# Side-chain swaps in a minibinder against a flavodoxin-like protein

Target, a flavodoxin-like domain-containing protein from Chloroflexota: MIRVFIFYDTRTGNTGQMARAVAEGANSVEGVEVVLKKVRGGPEKLADADAIIVGSPTRNAQPSRAIKRFLSTLSNVSLQNKVGTAFGSYGWSGEAVEIVKQNLAGLGVRVVDEGVRIKKRPDAEGLARCRELGQTVAQSCSPGHS

Starting minibinder, 82 residues: NNMSPERQRYLFDEIMDYAAEYVEYIERAEENGPEEVEADRPDREDLEDMLIDLEQVLSFAPDDEEVLEYYRYFKELYNSMQ

The target site was rich in basic residues. Its loops presented R11, R40, R59 and K120 alongside T12, G13, N60 and W92, while helices supplied R20, R65 and R69. The binder laid helix 1 along W92 and the R11–G13 loop, and met the arginines with acidic residues from its connecting loop and helix 2.

All structures and outcomes here were computed, and none was measured in a laboratory. Each step modified the current lead, the best design up to that point, and was compared with it.

## Step 1: Y22F

When Y22F was introduced in helix 1, the predicted complex was tighter. The ring lost its hydroxyl but still packed against target R11 and T12. Elsewhere, binder M50 came to rest on R11, while salt bridges from binder E21 to target K120 and binder D53 to target R59 disappeared. A less polar ring may have suited the aliphatic stem of R11, although these mixed changes did not settle the cause. The variant became the current lead.

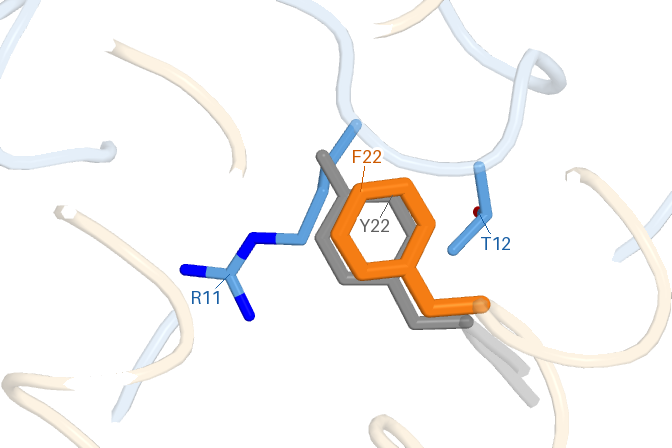
Y22F beside target R11 and T12, with the old side chain gray, the new one orange and target residues blue. Here and below, any dashes link polar atoms that lie close in one sampled model; only those that persist from model to model count as bonds in the text.

## Step 2: Y18W and D43I

The Y18W and D43I variant was predicted to lose much of its affinity. In helix 1, Y18 had packed against target R11, T12 and R59 and hydrogen-bonded to R59. Tryptophan touched only the arginines. In the loop, I43 replaced a salt bridge to target R40 with simple packing, and binder M50 also lost contact with R11. Added bulk, lost charge pairing or both could have been responsible. Neither swap was kept.

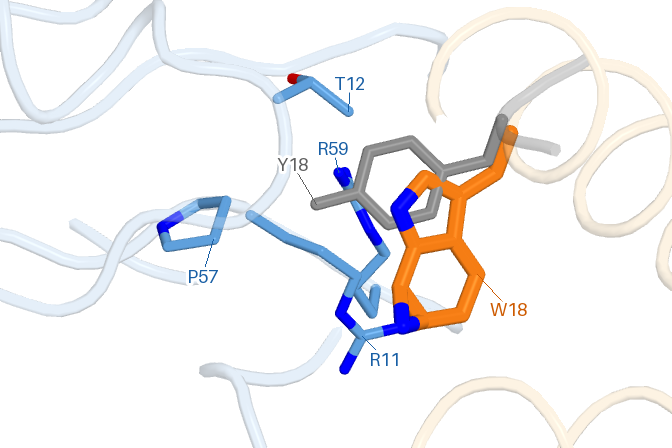
Y18W with target R11, T12, P57 and R59.

## Step 3: Y25F

Set against the current lead, Y25F was indistinguishable in predicted binding. This helix 1 ring still covered target R11, T12 and G13, suggesting that its hydroxyl was dispensable. Binder Y18 gained a hydrogen bond to the backbone of target G91, and binder F22 lost contact with T12. The swap was not retained.

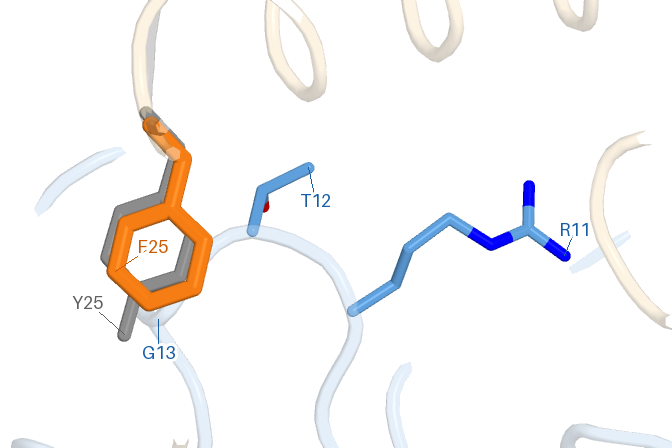
Y25F with target R11, T12 and G13.

## Step 4: D13N

No effect on affinity was expected from D13N. Both side chains packed against target W92 from helix 1, a contact that apparently needed no charge. The lead was unchanged.

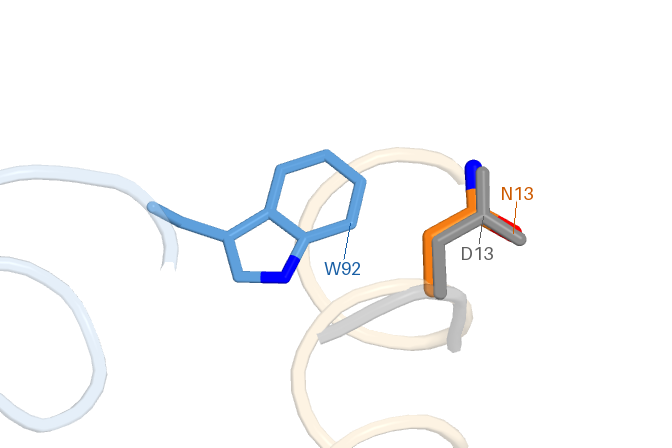
D13N next to target W92.

## Step 5: Y18E and A39P

For the Y18E and A39P variant, the modelled interface bound better. E18 gave up the tyrosine's packing and hydrogen bond, forming a salt bridge with target R11 instead. In the loop, A39 had only grazed target Y8, whereas proline packed against R20. Binder D49 also gained a salt bridge to target R59.

A carboxylate plausibly suited this arginine cluster, and proline may have stiffened the loop, but their contributions could not be separated. Both swaps entered the current lead.

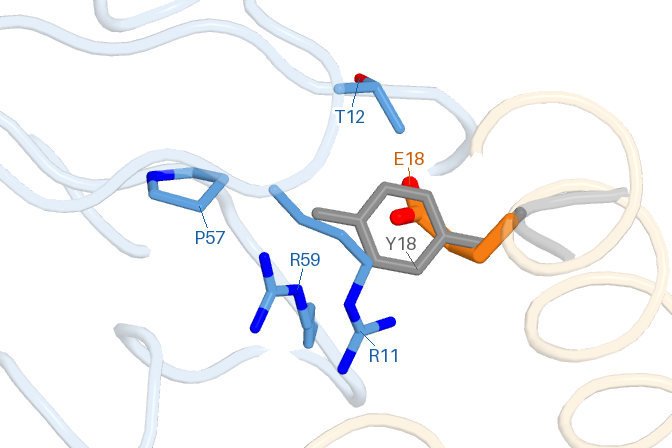
Y18E with target R11, T12, P57 and R59.

## Step 6: Y10F and E36D

The Y10F and E36D pair matched the current lead in predicted binding. In helix 1, F10 preserved the packing on target W92 but lost the hydrogen bond to S93, which suggested that the ring mattered more than its hydroxyl. Loop position 36 made no lasting target contact with either acid. Neither swap was adopted.

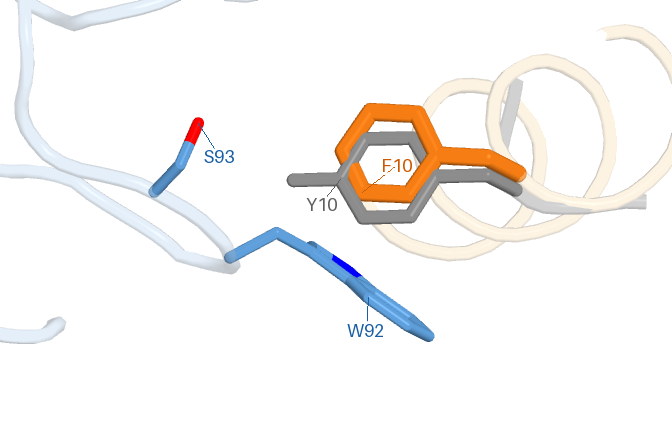
Y10F beside target W92 and S93.

## Step 7: D53T and Q56R

With D53T and Q56R introduced in helix 2, the predicted complex was weaker. D53 had formed salt bridges with target R11 and R65, which threonine scarcely reached. Position 56 only brushed target N60 before and after. Binder E18 gained packing against R11 and R59. The pair removed a negative charge and added a positive one near a basic surface, a likely reason for the decline. Both were discarded.

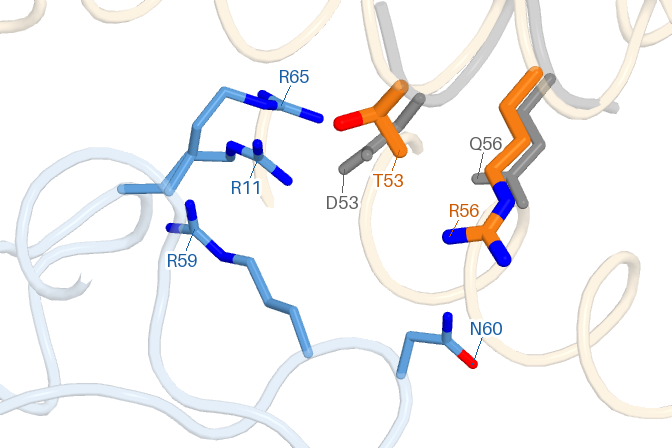
D53T and Q56R with target R11, R59, N60 and R65.

## Step 8: D13N

The D13N variant, now made on the lead carrying E18 and P39, was expected to keep that lead's affinity. Asparagine again lay against target W92 as aspartate had, and it was not retained.

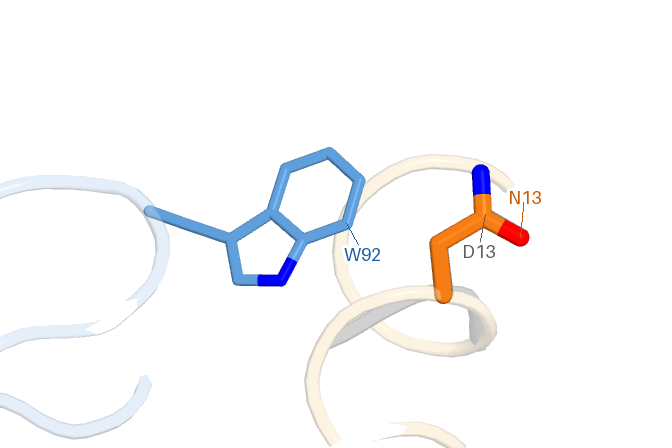
D13N and target W92.

## Step 9: Q56A

Compared with the current lead, Q56A showed equivalent predicted binding. Shortening this helix 2 side chain removed its marginal contact with target N60, so the glutamine probably contributed little. Its loss alone was therefore unlikely to explain step 7. The lead stayed as it was.

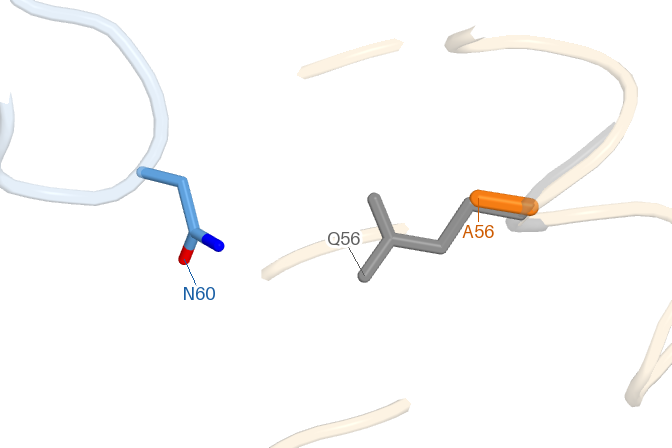
Q56A near target N60.

## Step 10: D13E

The computed effect of D13E on affinity was negligible. The longer acid still packed against target W92, indicating some tolerance for length as well as charge. D13 remained in the lead.

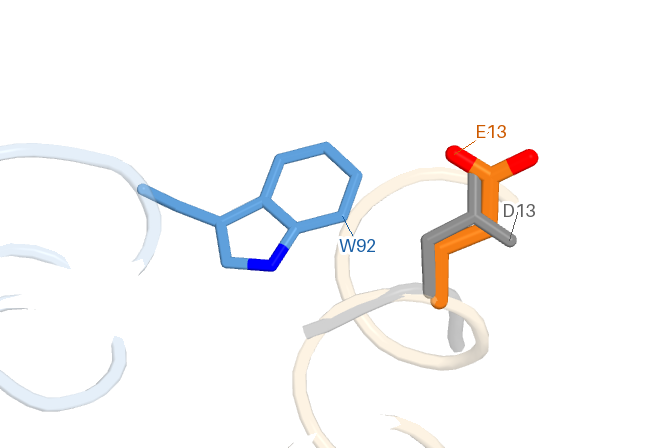
D13E next to target W92.

## Step 11: E36D

For E36D alone, the modelled interface bound no differently. Neither acid engaged the target persistently from this loop position, consistent with step 6. The swap was set aside.

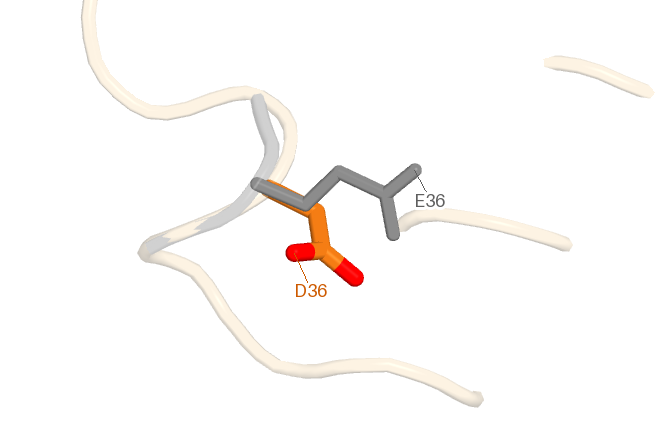
E36D, with no target residue close enough to be drawn.

## Step 12: Y25H

Y25H stood level with the current lead in predicted affinity. Tyrosine had packed against target T12 and G13. The smaller histidine kept T12, lost G13 and hydrogen-bonded to the T12 backbone, perhaps an even exchange. It was not carried forward.

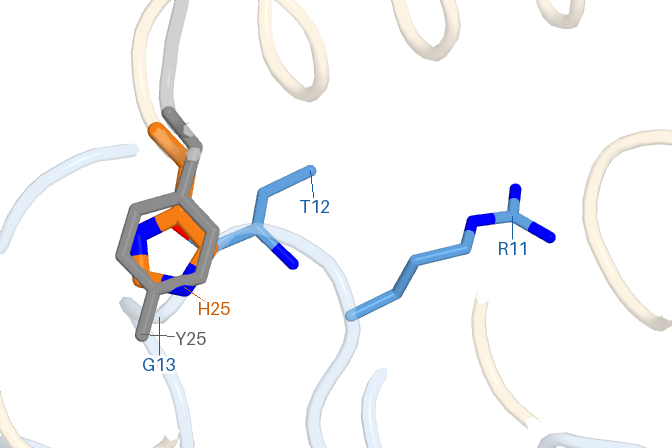
Y25H with target R11, T12 and G13.

## Step 13: F22V and D49E

When F22V and D49E were introduced, the computed complex was weaker. V22 still packed against target R11, though with a smaller side chain. In helix 2, D49 had formed salt bridges with target R11, R59 and R65. Glutamate kept the R65 salt bridge and backbone hydrogen bond and added packing there, but exchanged R11 and R59 for R69. Binder E18 gained packing against R11.

The longer acid may have fitted the arginine cluster less well, or the missing ring may have been costly. Both swaps were dropped.

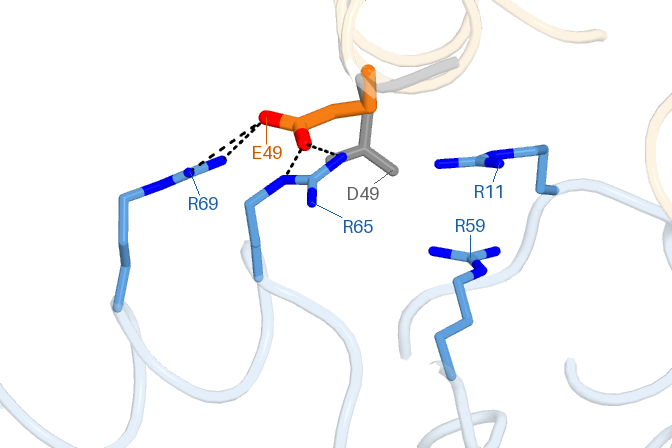
D49E among target R11, R59, R65 and R69.

## Step 14: P39F

The P39F variant was predicted to retain the lead's affinity. Proline had packed against target R20, which phenylalanine hardly touched. That contact thus appeared dispensable, hinting that Y18E mattered more in step 5. P39 stayed in the lead.

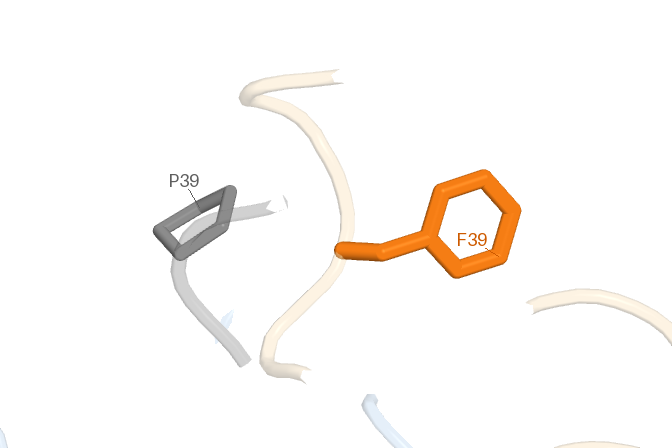
P39F, with the old binder laid onto the new pose and no target residue close enough to be drawn.

## Step 15: I15V and Y25F

Against the current lead, the I15V and Y25F variant was indistinguishable in modelled binding. Position 15 in helix 1 had no stable target contact with either residue. F25 kept the packing on target T12 and G13 and extended it to R11, without evident benefit. Neither swap was kept.

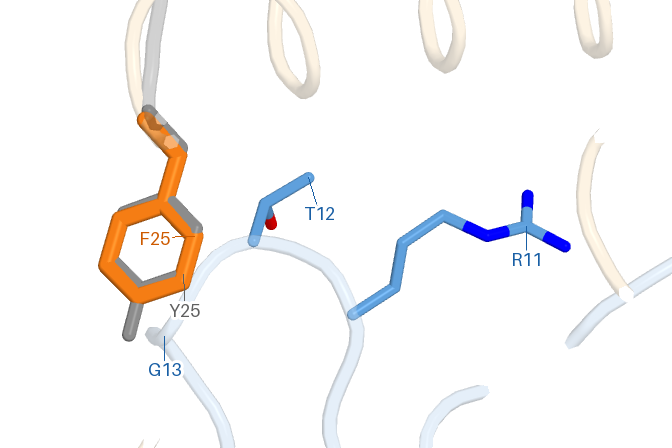
Y25F against target R11, T12 and G13.

## Step 16: F12L and E36D

No change in affinity was expected from F12L with E36D. Neither position 12 in helix 1 nor position 36 in the loop held a target contact before or after, which probably explained the tolerance. The lead was unchanged.

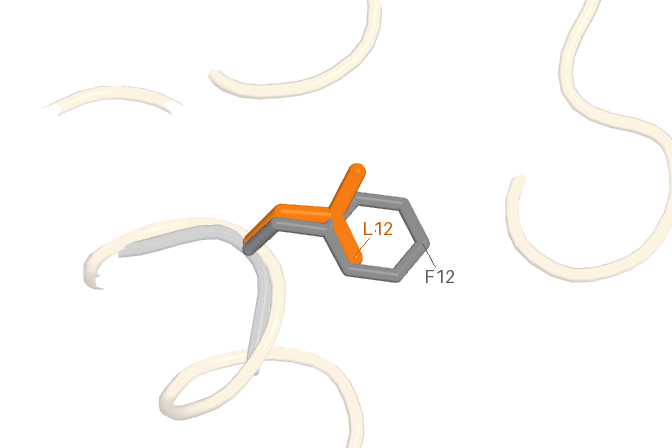
F12L, with no target residue near enough to be drawn.

## Step 17: D13N and E36D

With D13N and E36D combined, the predicted interface bound no differently. N13 maintained the packing on target W92, and D36 again made no lasting contact. The pair behaved like its individual swaps and was not adopted.

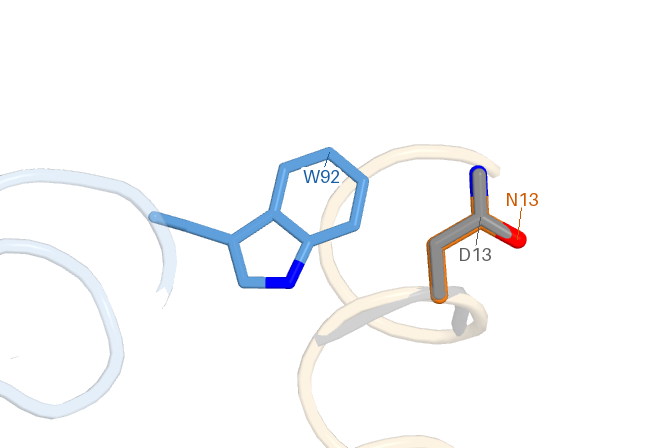
D13N beside target W92.

## The final design and the target's preferences

The best design came from step 5 and carried Y22F, Y18E and A39P. Its predicted binding was far better than that of the starting design, and its interface was modelled with confidence.

Final sequence: NNMSPERQRYLFDEIMDEAAEFVEYIERAEENGPEEVEPDRPDREDLEDMLIDLEQVLSFAPDDEEVLEYYRYFKELYNSMQ

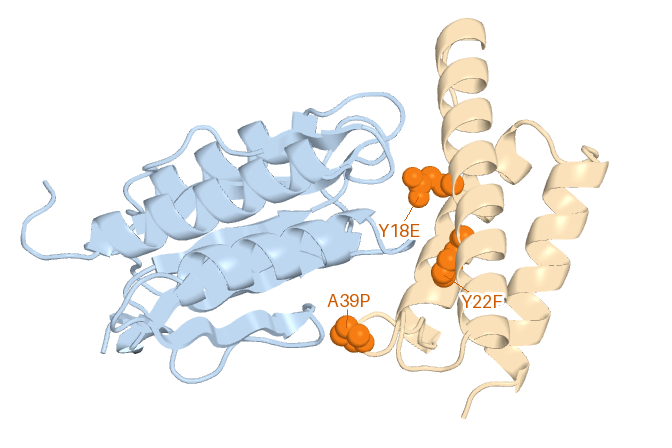
The whole final complex, with the target pale blue, the binder pale orange and side chains that differ from the start as orange spheres.

The predictions favored acidic side chains facing the target's basic surface. Binder E18, D49 and D53 converged on target R11, with D49 also reaching R59 and both aspartates reaching R65. Binder D40 paired with target R20, while D43, E45 and D46 gathered around R40. The case for individual acids remained an inference, since they were changed only in paired swaps or not at all.

Packing complemented these charges. Phenylalanine was preferred to tyrosine at binder position 22, where it lay with M50 against target R11. Position 25 accepted tyrosine, phenylalanine or histidine over target T12, and position 10 accepted tyrosine or phenylalanine on W92. Untested helix 1 contacts completed the interface: R7, L11 and E14 with target N60, D17 with K120, and E21 with T12 and N14.

Binder positions 12, 13, 15, 36 and 39 tolerated the swaps tried, as did 56 with alanine. The combinations to avoid, according to the predictions, were a bulkier ring at 18 with a hydrophobic residue at 43, a neutral residue at 53 with arginine at 56, and a small side chain at 22 with a longer acid at 49. Each gave up salt bridges to the target's arginines.